# Shaping a minibinder for a bacterial chemotaxis protein

The target, a chemotaxis protein from Enterococcaceae (possibly a single domain): MRPNLGYYVQKINDLITETEKTGEAMHPYFEEVRQSLDEKKTISADKIAEVEKEFQKGLAKYLELSQAITALQPPVKVIGIHKKLEKSFQNYVAGCKEMTASLDAENGSIDEVAFNQSEEKQDQATEVISFCIQKMTTTLMK

The starting 67-residue minibinder: SRRGRRMVSPALLANRLLRPVLTRMAAETDDPEERRRLERRVEELKREALARIRYIQRTGNYGLIYQ

A model of the two together, with the target as the first chain:
């Protein structure tokens, strides 16, 4: 079954919306770490473990979504744009993995440089994701 | 300083993509029940977009940065 335009667009919307809902669940934990780093405050090993646990839940969901993007068959007109979306989403997930890895609950420490770099990687991936969706819109509505 | 500079989230962009497609499908279908379902989905997407806009304004959160 070659997917029709409506099916494809509905799936893209669902995938991106689920991505943002997953991030909403993670946001309070991200904010605790960001505030601690910015304010130069210590953060307990127990709190780091809690953040890591919640980030792992979000990361698992993001990996499912990345696989769903890869499995989705785009209309011919947007095959190239879809491949770019797929790669940029993979980069976003890689940034999430790197941010999670910056947390060391066992030693009660956070690699601030890695945390900041992972945040920038996610930012950059989000920009490319946004461009891909804009390009799909203009291409498919012609 | 980039945090608030791009106010359009990928989900809002995807929402913009889906609504016109569904509207076109509703206009093209001969099945009145399918048309009503599509129109209800379009209205649902409008409400989701508004809810997302309010969330972003409240939190500064753009969805893809560990929201």
């Amino acid at each position: 079954m070659r997917p029709n335009l409506g099916y494809y667009v509905q799936k893209i919307n669902d995938l991106i919306t689920e991505t943002e809902k997953t991030g909403e669940a993670m946001h309070p934990y991200f904010e605790e770490v960001r505030q601690s780093l910015d304010e130069k405050k210590t953060i307990s090993a127990d709190k780091i473990a809690e953040v890591e646990k919640e980030f792992q839940k979000g990361l698992a969901k993001y990996l499912e979504l990345s696989q769903a993007i890869t499995a989705l068959q785009p209309p011919v007109k947007v095959i190239g744009i879809h491949k770019k979306l797929e790669k940029s989403f993979q980069n976003y997930v890689a940034g999430c993995k790197e941010m999670t890895a910056s947390l060391d609950a066992e030693n009660g420490s956070i690699d601030e440089v890695a945390f900041n770099q992972s945040e920038e990687k996610q930012d950059q991936a989000t920009e490319v994701i946004s461009f891909c969706i804009q390009k799909m819109t203009t291409t498919l509505m012609k | 300083s980039r945090r608030g500079r791009r106010m359009v989230s990928p989900a809002l962009l995807a929402n913009r993509l889906l609504r016109p497609v569904l509207t076109r499908m509703a206009a093209e279908t001969d099945d009145p029940e399918e048309r009503r379902r599509l129109e209800r989905r379009v209205e649902e997407l409008k409400r989701e977009a508004l809810a997302r806009i309010r969330y972003i304004q409240r939190t500064g959160n753009y969805g893809l940065i560990y929201q």

The site is almost entirely helical. It mixes hydrophobic target residues, including Val9, Ile16, Ile129, Ile133 and Met141, with acidic ones such as Glu20 and Glu24. The binder meets it with two helices and their flanking loops.

Every structure and binding outcome here is a prediction from a modeled interface, not a measurement. Each variant is made from the best design so far and replaces it only if it does better. Residues belong to the binder unless identified as the target's.

## 1. P10I

Pro10, in the first helix, rests against target Thr126 and Ile129. Following P10I, the complex is predicted to be more stable, and the substitution is kept. Isoleucine retains both contacts, reaches target Ile16 and makes a backbone hydrogen bond to target Glu20. It probably helps by supplying extra hydrophobic surface and the backbone NH that proline lacks.

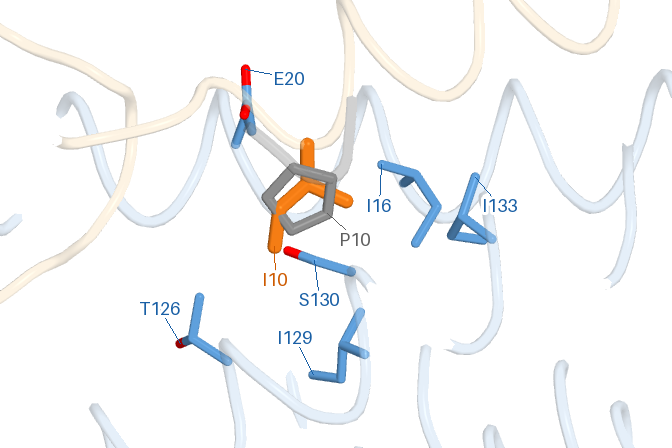
P10I, with the old side chain in gray, the new one in orange, and target residues including Ile16, Glu20 and Ile129 in blue. The close-ups each come from a single predicted structure, whose polar contacts are dashed; only those that persist from model to model count as bonds in the text.

## 2. L17S/R41F/E48L

Leu17 touches target Thr137, Arg41 bonds with target Gln10 and Asp14, and Glu48 grazes target Asn13. Carrying L17S/R41F/E48L, the binder is expected to be far weaker than the best design so far. No reliable bound structure emerges. Lost hydrophobic packing or lost polar bonds could be responsible, but the three effects cannot be separated.

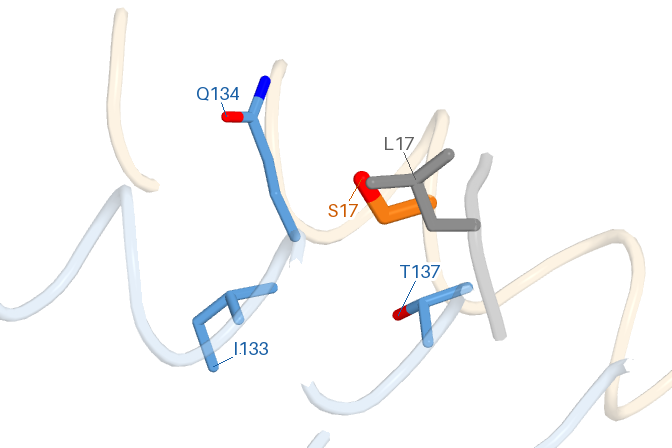
L17S beside target Ile133, Gln134 and Thr137.

## 3. L22D

Leu22 lies against target Gln10. L22D yields a binder predicted to grip much less firmly, and its placement becomes uncertain. Aspartate probably pays a high price for shedding water where a hydrophobic side chain used to sit.

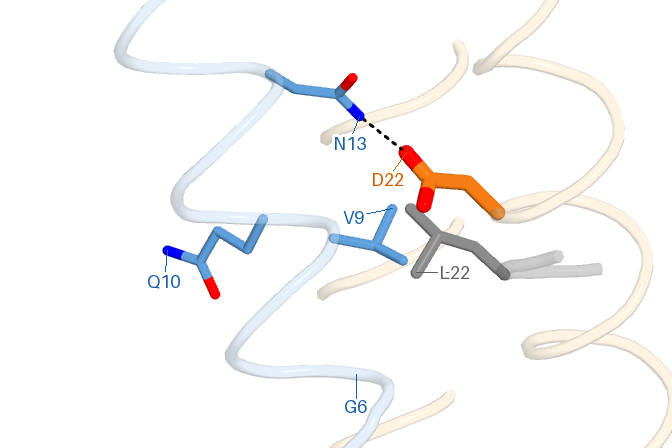
L22D near target Gly6, Val9, Gln10 and Asn13.

## 4. V21N

Val21, in the first helix, meets target Leu5 and Val9. For predicted binding, V21N is very harmful. The binder finds no convincing position, plausibly because those hydrocarbon side chains offer asparagine's amide no hydrogen-bonding partner.

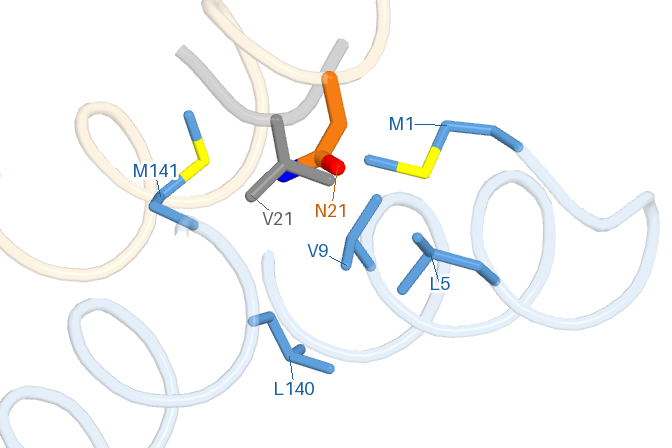
V21N among target Leu5, Val9, Leu140 and Met141.

## 5. L18W

Leu18 contacts target Val9 and Asn13. Following L18W, the modeled complex is less stable. Tryptophan additionally reaches target Ile12, Met136, Thr137 and Leu140, but Val21 loses its hold on target Leu5 and Val9. The large ring seems to gain its contacts at a neighbor's expense.

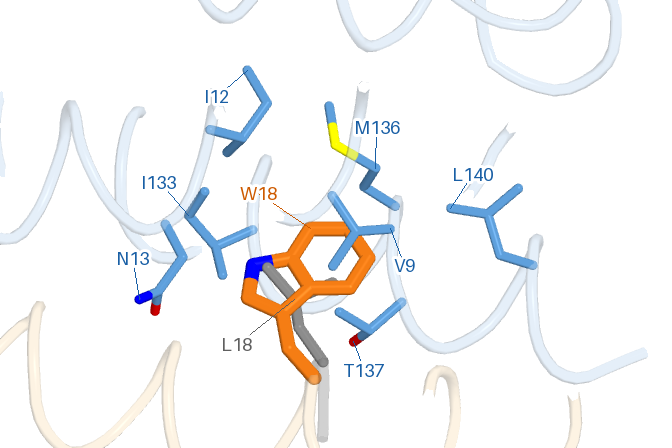
L18W with target Val9, Ile12, Asn13, Met136 and Leu140.

## 6. L64D

Leu64, in the C-terminal loop, leans on target Thr126. With L64D, the binder is predicted to be weaker. Aspartate only brushes target Gly23, His27 and Tyr92, and Ile65 leaves target Phe30, suggesting that leucine helps anchor the loop.

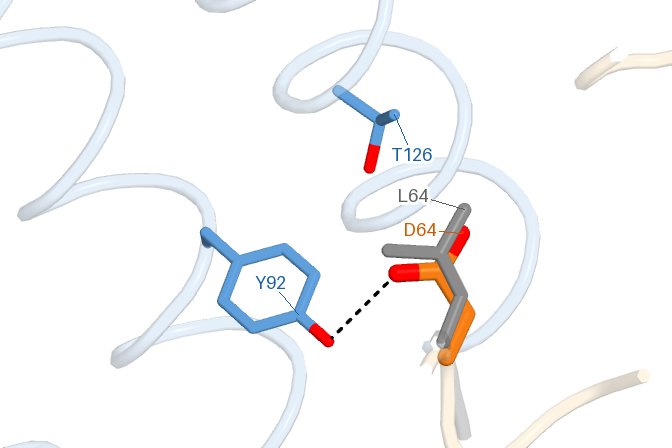
L64D near target Tyr92 and Thr126.

## 7. I65R

Ile65 nestles among target Met26, Phe30, Tyr62 and Cys96, with a backbone hydrogen bond to target His27. I65R yields a firmer predicted grip and is carried forward. Arginine only skims the surface, including target Phe30 and Asp123, while Ala14 gains a backbone hydrogen bond to target Asn13. These contacts hardly explain the gain, though positive charge may suit the acidic surroundings.

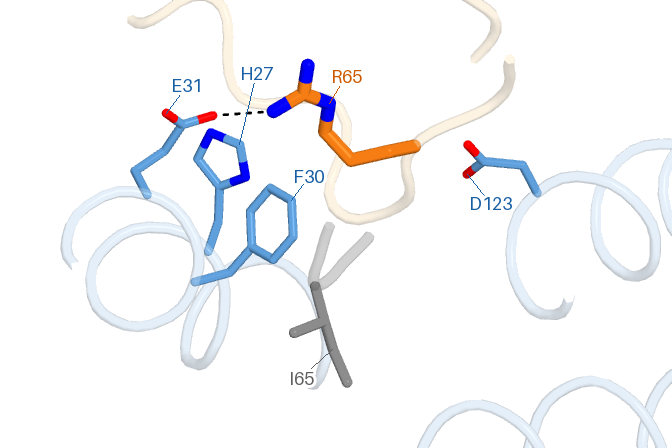
I65R near target His27, Phe30, Glu31 and Asp123, with the old binder laid onto the new pose.

## 8. I10F

Ile10 now sits among target Ile16, Ile129 and Ile133. For modeled binding, I10F is a large setback. Phenylalanine keeps the backbone bond to target Glu20 and trades target Ile133 for Thr126. So modest a change leaves the loss unexplained, but the rigid ring may fit poorly.

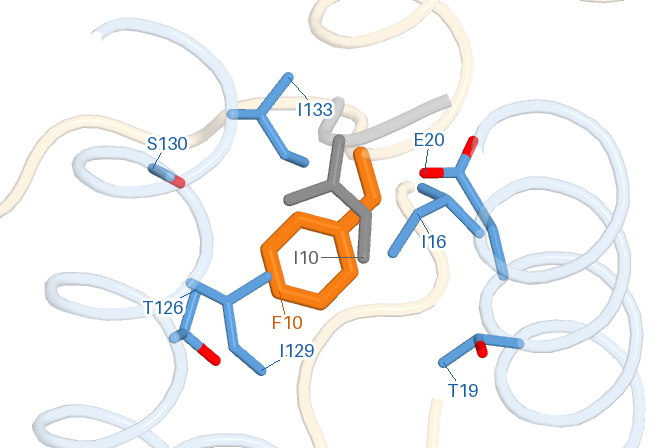
I10F among target Ile16, Thr126, Ile129 and Ile133.

## 9. R65L

Arg65 lightly touches several target residues, including Phe30 and Asp123. Following R65L, the complex is computed to be less stable. Leucine makes no lasting contact, and Leu64 parts from target Tyr92. Hydrophobicity apparently cannot replace arginine's charge or reach.

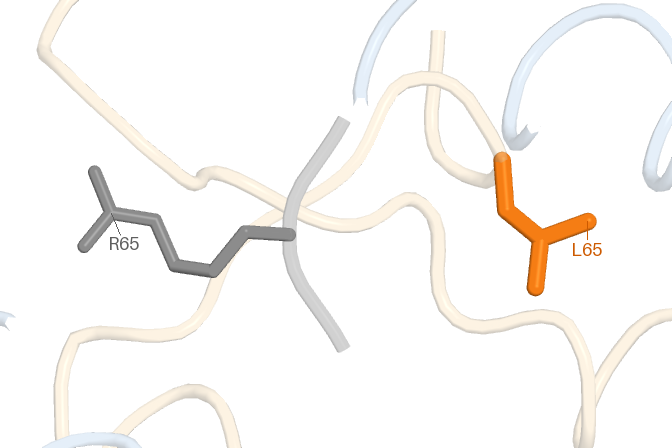
R65L, with the old binder laid onto the new pose and no target residue close enough to draw.

## 10. I10L/R24E/A51S

Ile10 contacts the target's isoleucine cluster, Arg24 touches and hydrogen-bonds to target Met141, and Ala51 has no consistent partner. Carrying I10L/R24E/A51S, the binder is predicted to roughly match the best design so far, which stays. Leu10 still meets target Ile129 and Ile133, while Glu24 scarcely reaches target Met141. Leucine looks tolerable here, although opposing effects could cancel.

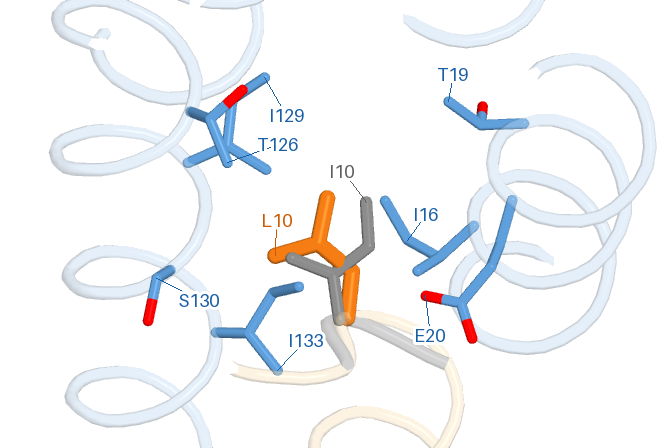
I10L beside target Thr126, Ile129, Ser130 and Ile133.

## 11. A11Y/R24E/R65S

Ala11 makes a backbone hydrogen bond to target Glu20, Arg24 holds target Met141, and Arg65 grazes the area around target Phe30. A11Y/R24E/R65S yields a far looser predicted grip. Binder positions 9, 10 and 11 all lose their hydrogen bonds to target Glu20. Bulky tyrosine may disturb that network, but removing the arginines could also contribute.

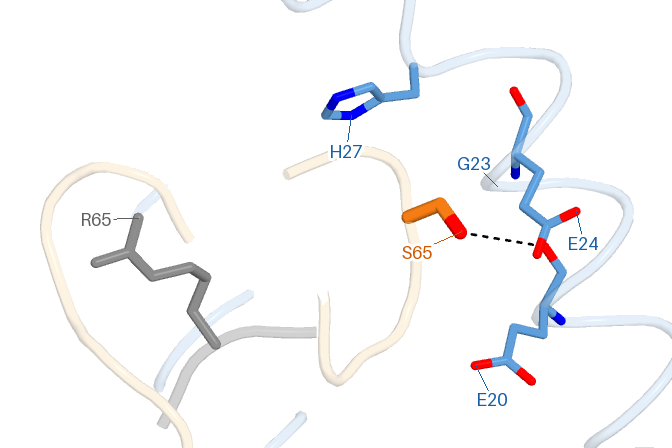
R65S near target Gly23, Glu24 and His27, with the old binder laid onto the new pose.

## 12. Y55R

Tyr55, in the second helix, lies against target Glu24. For predicted binding, Y55R is beneficial, and it joins the design. Arginine forms a salt bridge with that glutamate, likely a better match for a carboxylate than an aromatic ring provides.

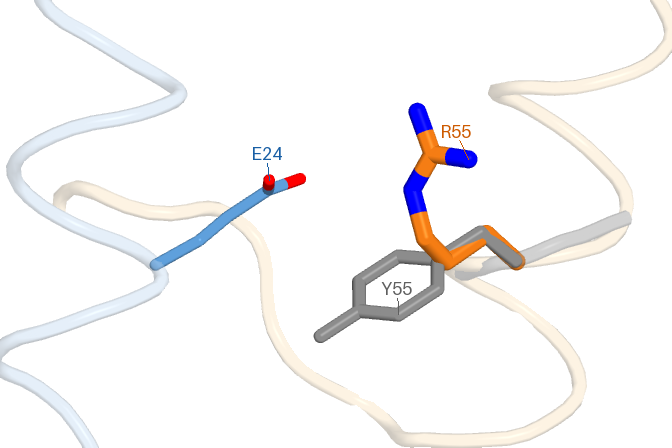
Y55R beside target Glu24.

## 13. R6K

Arg6, in the N-terminal loop, has no persistent target contact at this stage. Following R6K, the modeled complex is about equally stable, so arginine stays. Lysine just brushes target Glu127, and preserving the charge at such a peripheral position probably changes little.

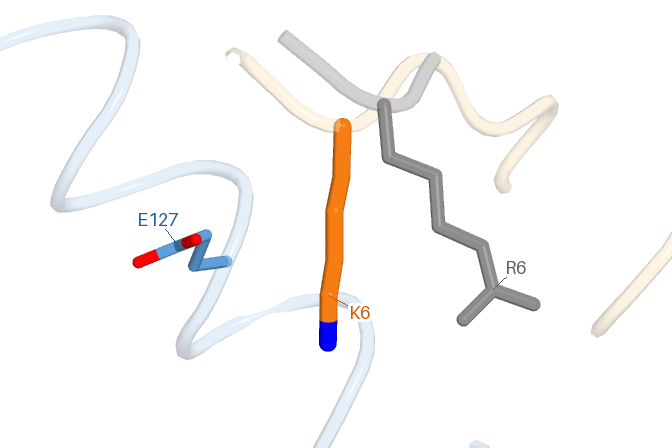
R6K near target Glu127.

## 14. A14F/R55E/N61D

Ala14 fits against target Asn13 and Ile16, Arg55 pairs with target Glu24, and Asn61 hydrogen-bonds to that glutamate's backbone. Carrying A14F/R55E/N61D, the binder is expected to be much weaker. There is no dependable structure to inspect. Phenylalanine may crowd a tight space, and the new acids may repel target Glu24, but neither effect is isolated.

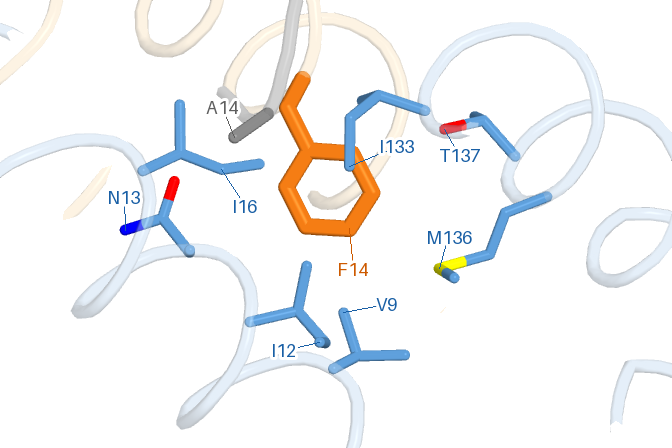
A14F among target Asn13, Ile16, Ile133 and Met136.

## 15. L50E

Leu50, in the second helix, makes no regular contact with the target. L50E yields a binder predicted to hold on less firmly. Glutamate finds no partner either, so the contacts do not explain the decline.

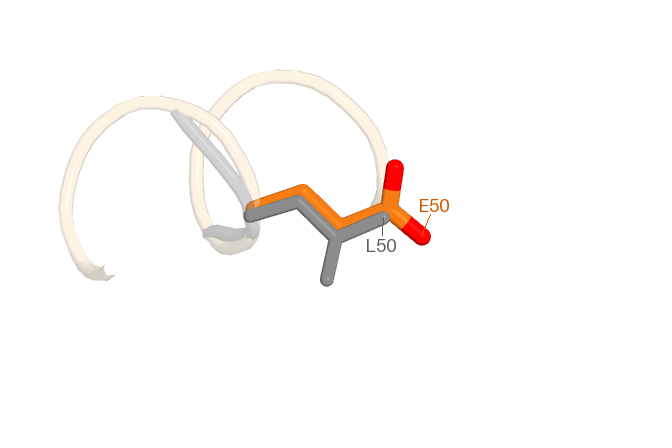
L50E, with no target residue close enough to draw.

## 16. M7Y/P20I/L50E

Pro20 touches target Met141, while Met7 and Leu50 lack stable contacts. For computed binding, M7Y/P20I/L50E is beneficial, and all three are kept. Of the new residues, only Ile20 engages the target, again at Met141. Replacing a proline may steady the first helix. Since L50E alone does worse, the gain probably involves P20I, M7Y or both.

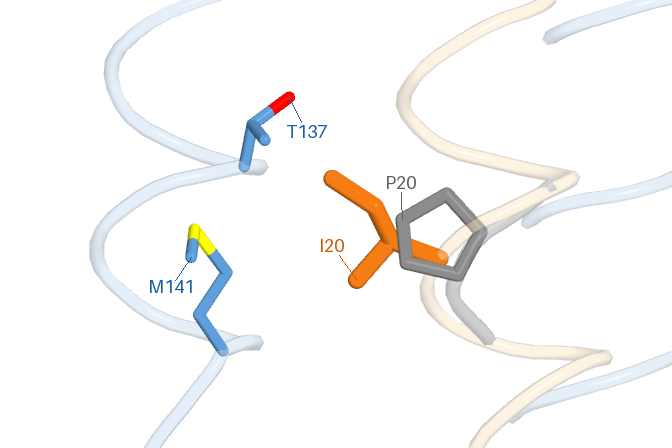
P20I beside target Thr137 and Met141.

## 17. R65Q

Arg65 now rests on target Phe30 and forms a salt bridge with target Glu119. Following R65Q, the predicted complex is less stable. Glutamine makes only glancing contact with target Gly23 and Tyr92, again suggesting that the positive charge matters.

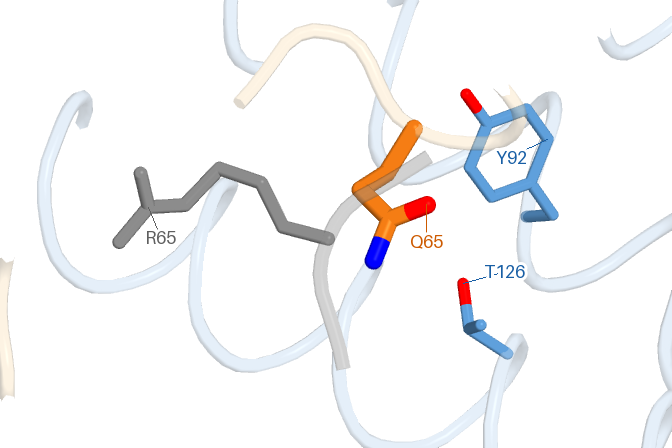
R65Q near target Tyr92 and Thr126, with the old binder laid onto the new pose.

## 18. N15Y

Asn15 shares a backbone hydrogen bond with target Asn13. Carrying N15Y, the binder is predicted to be about as strong as the best design so far, so asparagine stays. Tyrosine settles against target Thr17 while Ala14 picks up a backbone bond to target Asn13, apparently an even trade.

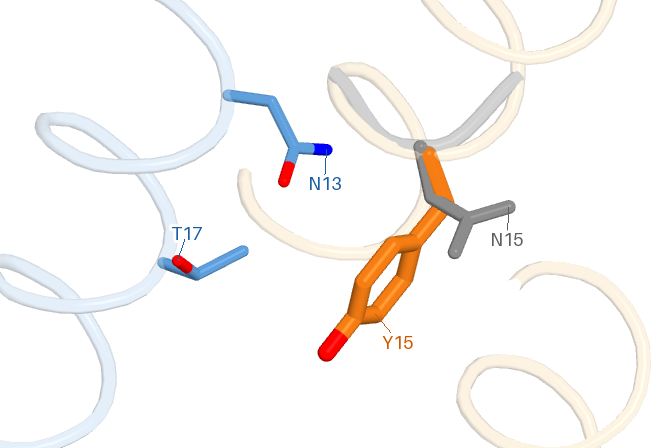
N15Y beside target Asn13 and Thr17.

## What this target wants

The best design overall is variant 16, which carries M7Y/P10I/P20I/L50E/Y55R/I65R and is predicted to bind far better than the start.

Its sequence: SRRGRRYVSIALLANRLLRIVLTRMAAETDDPEERRRLERRVEELKREAEARIRRIQRTGNYGLRYQ

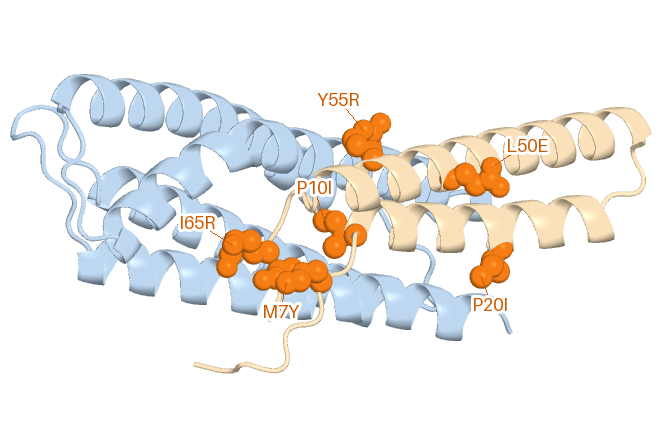
The final complex, with the target in pale blue, the binder in pale orange and the changed side chains as orange spheres.

The predictions favor a first helix with an aliphatic face. Ile10 meets target Ile16 and Ile129, Leu13 meets target Ile133, Ile20 meets target Met141, and Leu17, Leu18 and Val21 gather around target Val9. Large aromatic rings at 10 and 18 are best avoided, as are asparagine at 21 and aspartate at 22. Alanine looks safest at 11 and 14, although that evidence comes from combined substitutions.

Around this core, the predictions favor partners for the target's acids: hydrogen bonds from positions 9 to 11 to target Glu20, and Arg52 bridging target Glu20 and Glu24. Arginine is also preferred at 55, though its salt bridge is not evident in the final model. In the C-terminal loop, leucine does better than aspartate at 64, and arginine at 65, within reach of target Glu119, does better than isoleucine, leucine or glutamine.